# Mutating a minibinder against a Pseudomonas DUF4440 protein

The target is a DUF4440 domain-containing protein from Pseudomonas.

Target sequence: MAQNHLFDCGAVFVSKGIVHLCGSPAAAHEIFAPLLERHCCGDFGVAGEEIVETNLAVLAHEGEIRSTYLVSLAEDDQPILMMLTTVVGHHTTRFHLPGE

Starting binder: MILKVLMFINGKQTEFDYEFDDDATEEEIIEELRELVKEILEELKEEGINADVTLWVDLGNDDILAIYEKN

Computed backbone of the complex, before any changes:
């Protein structure tokens, strides 16, 4: 486990919707890598206190840890929501759009 | 089968082909790529390079597999 990680993010799956919105794998990676580090270190983005408490409780049990981030793809565009969801018992994390 | 792998080392992109057994499962592909990432990081560490490494592999479904590690 890397320094300051609260949990193992495991294998990561990036939805093709994310890659399409970012425009390329390289653009998606620039967004993905910093968000993955935030997620695994306990910075859950725009989550309220209830979500933070629920996520931290999952560390002791099986369940999902969910982060939501506001991401600006271009200077003039409104930010969009992107999500990272880890299933602790399955050692997997998905990077995805709301509703995916 | 031969899959195209995108590799990011400290953000610098390269691309290579990697051969898997024709009957490899998703789990087997993930584990082989994790071993590859660990080998790459070990070589970088022996050269004194601190790095993060990400491999991106499109398995042909709705998601792209990303294997991320750092030393």
């Amino acid at each position: 486990m890397a320094q300051n990680h609260l949990f193992d993010c495991g294998a990561v799956f990036v939805s093709k919707g994310i890659v399409h919105l970012c425009g390329s794998p390289a653009a998606a990676h620039e967004i993905f890598a910093p968000l993955l580090e935030r997620h695994c270190c306990g910075d859950f983005g725009v989550a309220g206190e209830e979500i933070v408490e629920t996520n931290l409780a999952v560390l002791a049990h099986e369940g999902e840890i969910r982060s939501t981030y506001l991401v600006s793809l271009a200077e003039d565009d409104q930010p969009i929501l992107m999500m990272l969801t880890t299933v602790v018992g399955h050692h997997t994390t998905r990077f995805h759009l709301p509703g995916e | 089968m031969i899959l195209k792998v995108l590799m990011f080392i400290n953000g610098k992109q390269t691309e290579f082909d990697y051969e898997f057994d024709d009957d490899a499962t998703e789990e087997e592909i993930i584990e082989e790529l994790r071993e590859l990432v660990k080998e790459i990081l070990e070589e970088l560490k022996e050269e004194g390079i601190n790095a993060d490494v990400t491999l991106w592999v499109d398995l042909g479904n709705d998601d792209i597999l990303a294997i991320y590690e750092k030393n």

All structures and binding outcomes here are computed predictions, not measurements.

## Strand 4's tip and the opening strands

The first round makes K70R on the binder's strand 4, where Lys70 forms a salt bridge with target Glu37. Given this mutation, the binder is predicted to bind no differently. Arginine keeps the charge but leaves the bridge to rest against target Met1, perhaps an even trade. The starting design remains the parent, the best design so far, on which the next round builds.

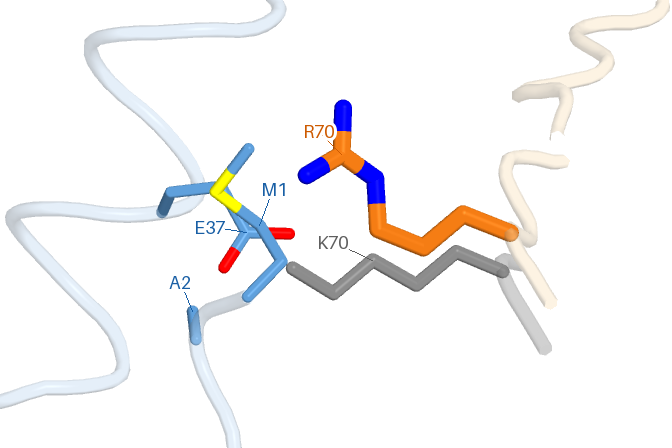
K70R with target Met1, Ala2 and Glu37, showing the old side chain in gray, the new one in orange and target residues in blue. Here and below, any dashes link polar atoms that lie close in one sampled model; a bond that most other predictions lack is treated as absent in the text.

M7K replaces a methionine on strand 1 that has no lasting contact with the target. The model expects binding to rise, and the mutation joins the parent. Lys7 makes no steady contact either, although binder Ile67 now meets target Ala11. The benefit is probably indirect.

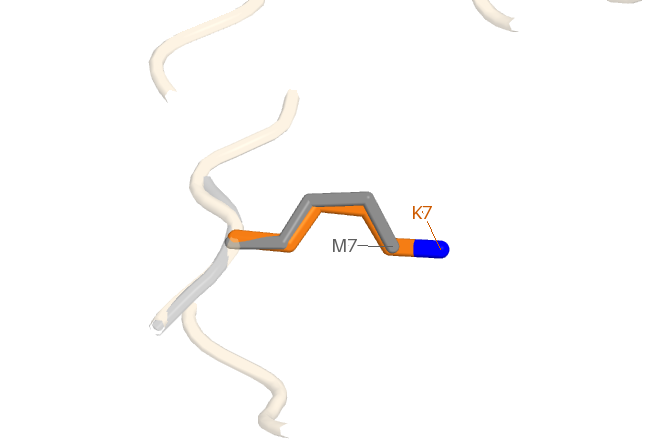
M7K, with no target residue near enough to draw.

L6Y/Q13L changes Leu6 on strand 1, which lies against target Pro25, and Gln13 on strand 2, which grazes target Ala26. Compared with the parent, predicted binding is weaker. Both replacements keep those contacts, while binder Trp56 reaches target Pro25 and binder Ile67 leaves target Ala11. These shifts do not reveal which mutation is responsible.

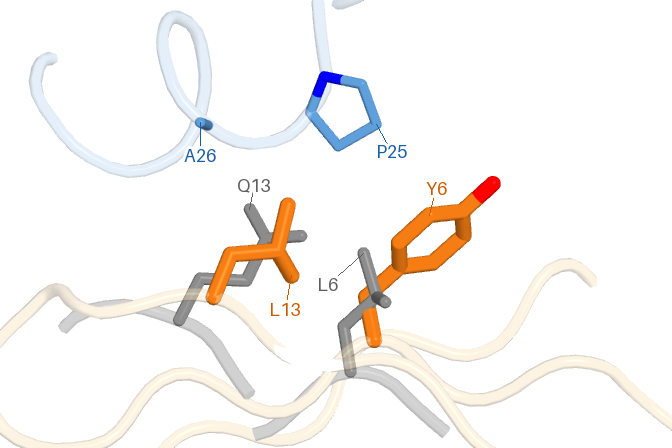
L6Y/Q13L beside target Pro25 and Ala26.

## The paired strands

I64V/A66H alters the stretch of strand 4 that pairs with a target strand. Binder Ile64 and Ala66 make backbone hydrogen bonds to target Val14 and Val12, and touch target Lys16 and Phe32, respectively. With both mutations present, the binder's hold is expected to loosen. The pairing survives and His66 adds a hydrogen bond to target His29, but binder Leu6 and Phe8 lose their contacts with the target helix. The larger histidine may push that helix away.

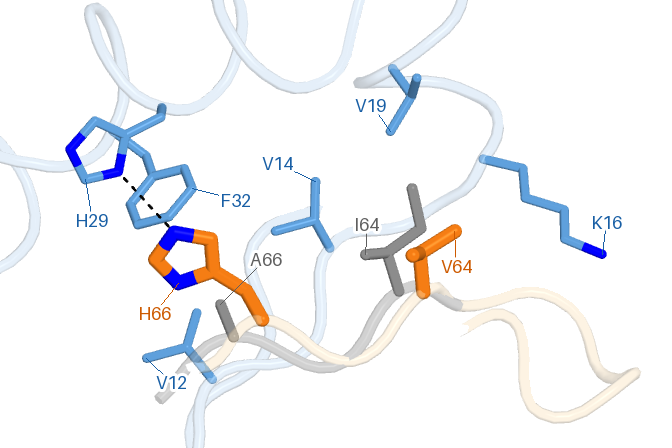
I64V/A66H among target Val12, Val14, Lys16, Val19, His29 and Phe32.

G60E/L65F changes loop residue Gly60, which brushes target Lys16, and strand 4's Leu65, which sits on target Phe13. Should both be made, recognition is predicted to deteriorate sharply. Glu60 finds no steady partner, while Phe65 spreads across target Ala11 and Phe13. Binder Glu26 loses that same Phe13, and binder Asp63 loses its salt bridge to target Arg94. The new ring may crowd its neighbors, or the loop may need glycine's flexibility.

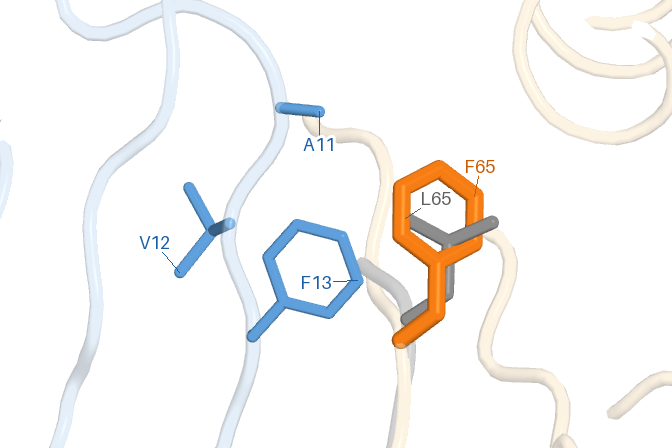
L65F with target Ala11, Val12 and Phe13.

F8M/A66L replaces strand 1's Phe8, which covers target Ala26 and His29, along with Ala66, beside target Phe32. If the binder is given this pair, it is predicted to bind far worse. Leu66 adds side-chain contacts with target Val12 and Val14, but Met8 keeps only target Ala26, and binder Thr54 and Trp56 lose some packing against the helix. Losing the ring, overfilling alanine's space or both could explain the drop.

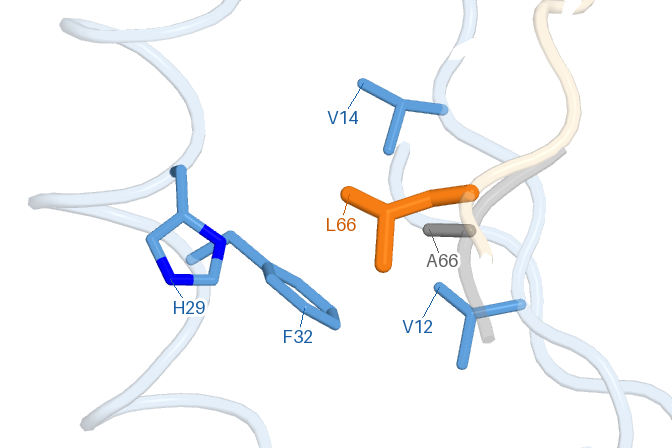
A66L among target Val12, Val14, His29 and Phe32.

I64L reshapes the binder side chain that leans on target Lys16. Here the model expects binding to fall. Leu64 keeps that contact and the backbone bond to target Val14, yet binder Trp56 slips off target Ala28 and binder Tyr68 stops packing against target Glu37. Isoleucine branches at its beta carbon, which favors strands, so leucine may support the pairing less well.

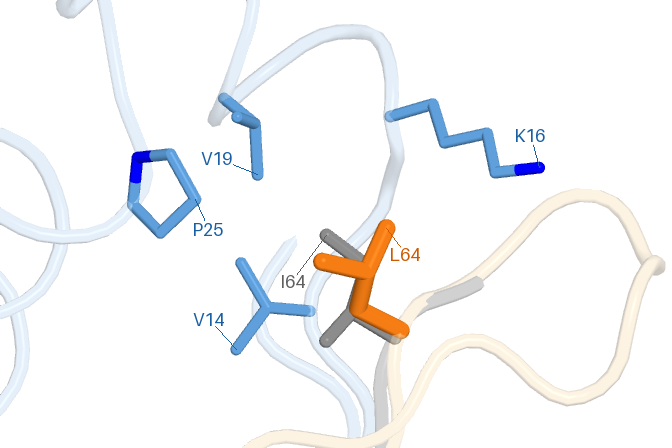
I64L with target Val14, Lys16, Val19 and Pro25.

## The flanks of the strand pair

Q13I/I30M changes Gln13, at the fringe of target Ala26, and Ile30 on the binder's helix 1, which rests on target Ala11. Against the parent, the pair is modelled as weaker. Ile13 settles onto target Ala26 and Met30 retains target Ala11, so the contacts offer no clear explanation.

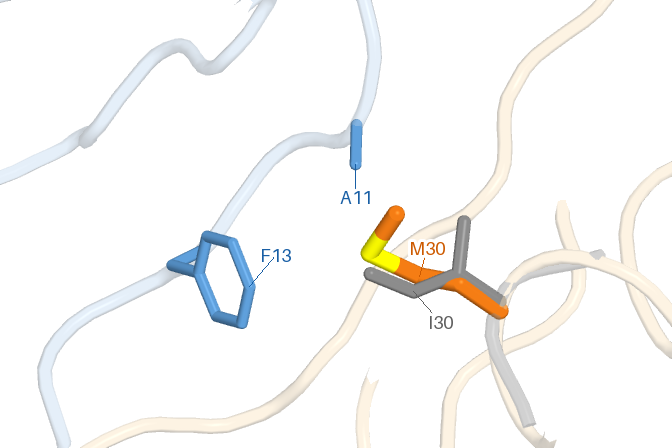
I30M beside target Ala11 and Phe13.

Y68F removes the hydroxyl from strand 4's Tyr68, which lies against target Leu36 and Glu37 and hydrogen-bonds to the latter. With phenylalanine there, the hold is predicted to loosen. The ring keeps target Leu36 but loses Glu37 altogether, suggesting that the hydroxyl helps anchor this end of the strand.

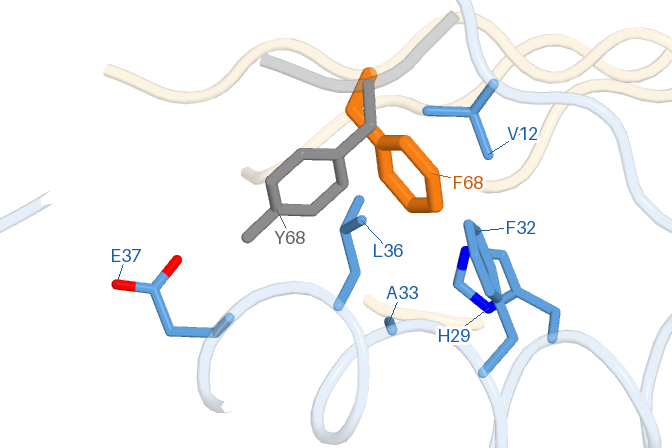
Y68F with nearby target residues, including Phe32, Leu36 and Glu37.

D62P/K70R is made on a parent that still carries only M7K. Loop residue Asp62 shares a backbone hydrogen bond with target Lys16, and binder Lys70 bridges to target Glu37. Should both change, recognition is expected to improve, and the pair is carried forward. Arg70 now keeps the salt bridge and lies against target Ala2 and Glu37. Pro62 only skims target Ser15 and Lys16, and binder Asp63 loses its bridge to target Arg94. Since K70R alone made no difference on the earlier parent, proline may help by stiffening the loop, alone or in concert with arginine.

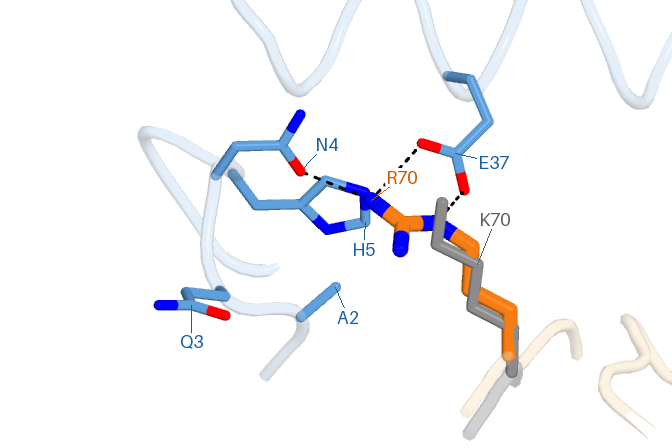
K70R with target Ala2, Gln3, Asn4, His5 and Glu37.

A66E/Y68R puts charges on strand 4, where Ala66 bonds to the backbone of target Val12 and Tyr68 contacts target Phe32, Leu36 and Glu37. Given both, the binder is predicted to bind much worse. Glu66 presses against target Val12 and Phe32, while Arg68 hardly reaches the helix. Burying a carboxylate among nonpolar groups and giving up the tyrosine's packing are both plausible costs.

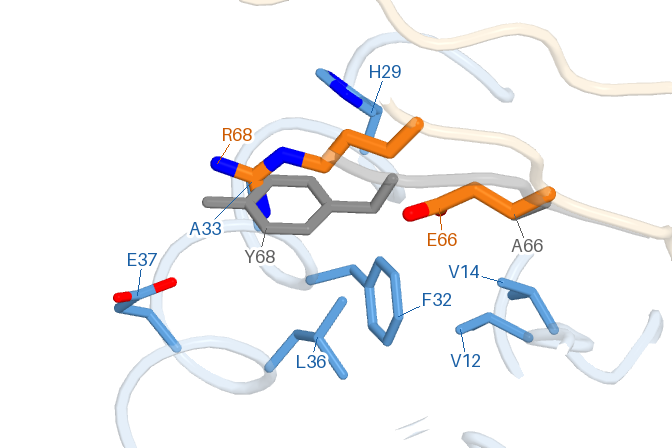
A66E/Y68R with target residues including Val12, Phe32, Leu36 and Glu37.

I30L swaps the helix 1 residue on target Ala11 for its isomer. The model expects binding to fall steeply. Leu30 still touches that alanine, but binder Glu26, Trp56 and Tyr68 lose target Phe13, Ala28 and Phe32, respectively. Isoleucine's shape may help seat the whole binder.

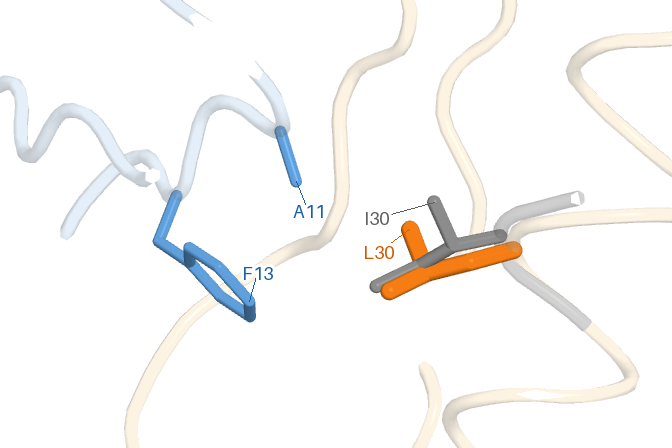
I30L beside target Ala11 and Phe13.

D63I makes the start of strand 4 nonpolar, where Asp63 lies along target Phe13, Val14 and Ser15. Relative to the parent, computed binding is weaker. Of those partners, Ile63 keeps only Phe13, so a short polar side chain seems to fit this corner better.

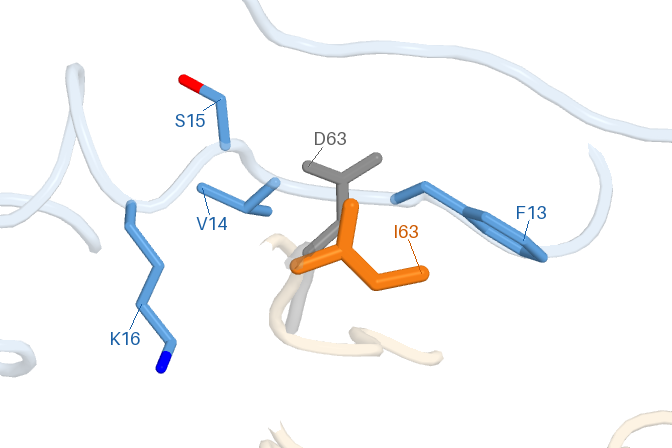
D63I with target Phe13, Val14, Ser15 and Lys16.

## Strand 1 and helix 1

F8M/R34A replaces binder Phe8, now touching target Pro25, Ala26 and His29, and helix 1's Arg34, which grazes target Gly10, Ala11 and His91. With both present, the hold is expected to loosen greatly. Met8 reaches only target Ala26, Ala34 has no steady contact, and binder Tyr68 loses target Glu37. Both rounds containing F8M fare badly, which points toward the missing ring, though neither isolates it.

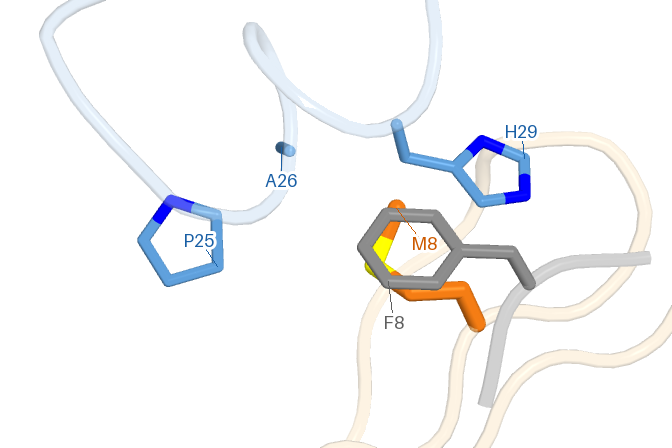
F8M against target Pro25, Ala26 and His29.

I30L/I67E changes isoleucines on helix 1 and strand 4 that both rest on target Ala11. Should the pair be made, predicted recognition deteriorates severely. Leu30 touches target Ala11 and Phe13, Glu67 makes only glancing contact, and binder Tyr68 again loses target Glu37. A charge probably suits this nonpolar spot poorly, but I30L alone already causes a large drop, so the share due to I67E is unknown.

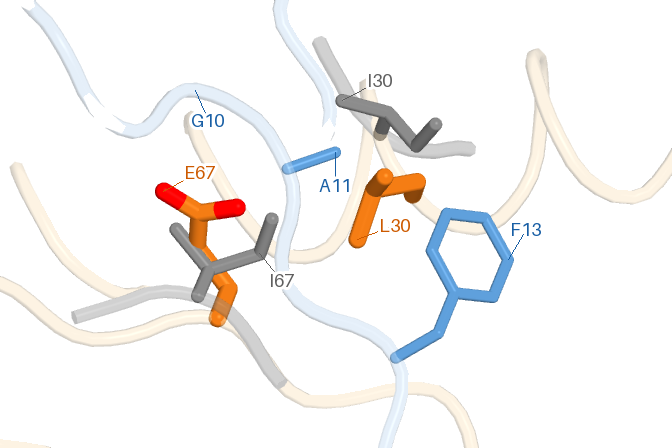
I30L/I67E with target Gly10, Ala11 and Phe13.

L6F/F8N alters strand 1, where Leu6 touches target Pro25 and Phe8 spans target Pro25, Ala26 and His29. If given these mutations, the binder is predicted to bind far worse. Phe6 makes no lasting contact, and Asn8 keeps only target His29, adding a hydrogen bond to it. That bond apparently cannot repay the nonpolar packing lost at both positions.

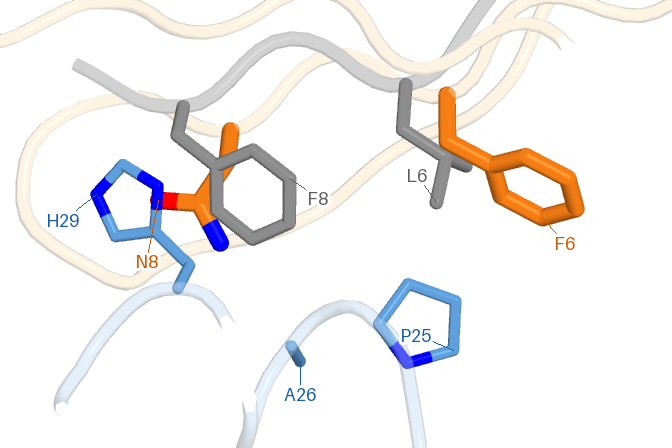
L6F/F8N beside target Pro25, Ala26 and His29.

## The loop and the strands it joins

N61G/I64V changes loop residue Asn61, whose backbone bonds to target Lys16, and binder Ile64, which touches that lysine and pairs with target Val14. The model expects binding to rise, and both mutations enter the parent. Gly61 and Val64 keep the same contacts, leaving the gain unexplained. Glycine may ease the turn while valine preserves beta branching. The result also suggests that histidine was the likelier problem in I64V/A66H.

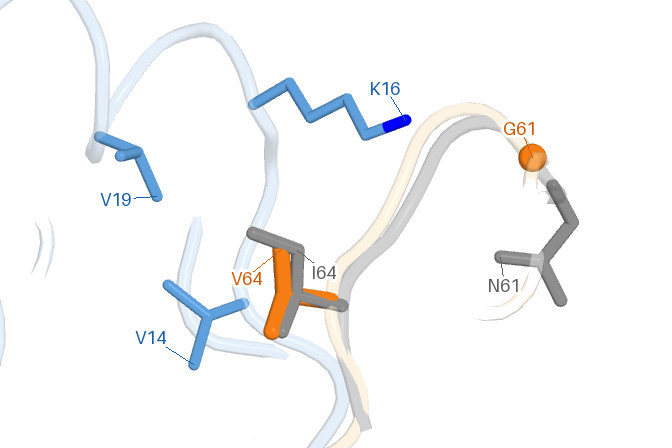
N61G/I64V with target Val14, Lys16 and Val19.

T54Y/Y68H replaces strand 3's Thr54, hydrogen-bonded to target His29, and binder Tyr68, which contacts target Phe32, Leu36 and Glu37. Next to the parent, predicted binding is much weaker. Tyr54 spreads over target His29, Phe32 and Ala33 without the hydrogen bond, and His68 has no steady partner. The added ring seems not to offset the loss of both polar anchors.

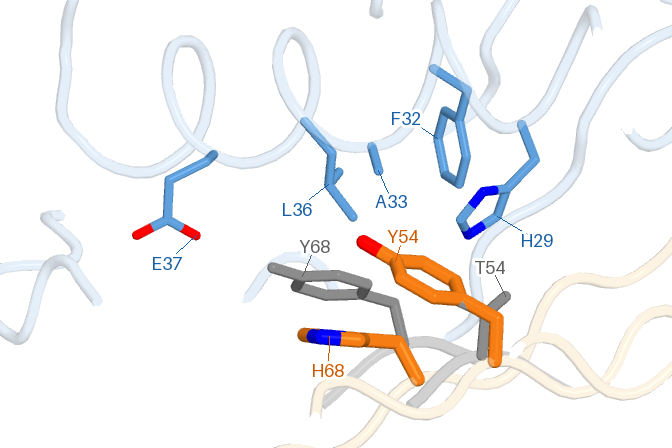
T54Y/Y68H with target His29, Phe32, Ala33, Leu36 and Glu37.

R70Y removes the binder arginine that now touches target Ala2, hydrogen-bonds to target His5 and forms a salt bridge with target Glu37. With tyrosine in its place, the hold is predicted to loosen drastically. Tyr70 merely brushes target His5 and Glu37, and binder Tyr68 loses target Phe32. A rigid, neutral ring probably cannot replace arginine's reach and charge.

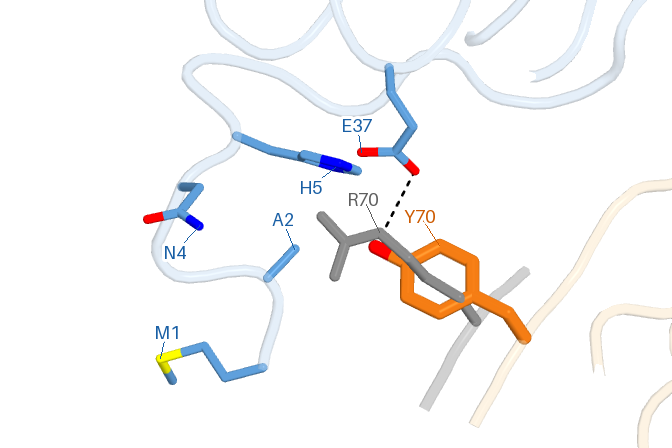
R70Y with target Met1, Ala2, Asn4, His5 and Glu37.

## The whole interface

The best design carries M7K/N61G/D62P/I64V/K70R and is predicted to bind far better than the start, with a confidently modelled interface.

Final binder: MILKVLKFINGKQTEFDYEFDDDATEEEIIEELRELVKEILEELKEEGINADVTLWVDLGGPDVLAIYERN

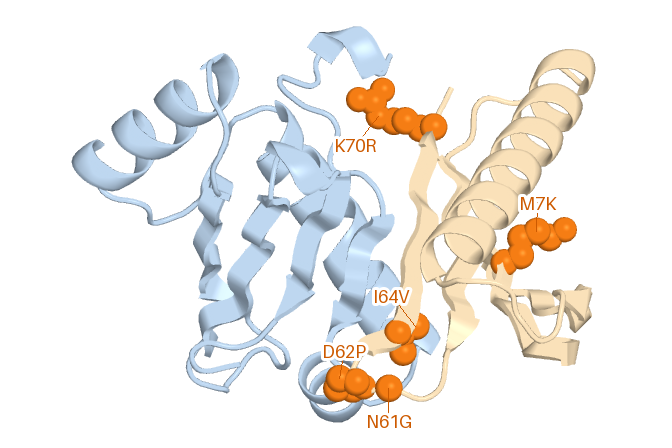
The final complex, with the target in pale blue, the binder in pale orange and side chains that differ from the start as orange spheres.

The predictions favor a binder strand that pairs with the backbone of target Val12 and Val14, with a beta-branched residue at binder position 64 and a small alanine at 66. The preceding loop does best with Gly61 and Pro62, both bonded through the backbone to target Lys16 in the final model, though neither is tested alone. Lysine is preferred to methionine at binder position 7, despite making no steady contact.

Along the target helix from Pro25 to Glu37, the predictions favor nonpolar and aromatic cover from binder Leu6, Phe8 and Tyr68, alongside the never-mutated Trp56. Polar anchors complete the fit: binder Thr54 bonds to target His29, while the hydroxyl of binder Tyr68 and the positive charge of binder Arg70 engage target Glu37. Over target Ala11 and Phe13, the favored binder residues are the aliphatic Ile30, Leu65 and Ile67.

Designs fare worse in the predictions when they put bulk or charge at binder position 66, leucine at 30 or 64, or isoleucine at 63, and when they give up the ring at 8, the tyrosine at 68 or the positive charge at 70.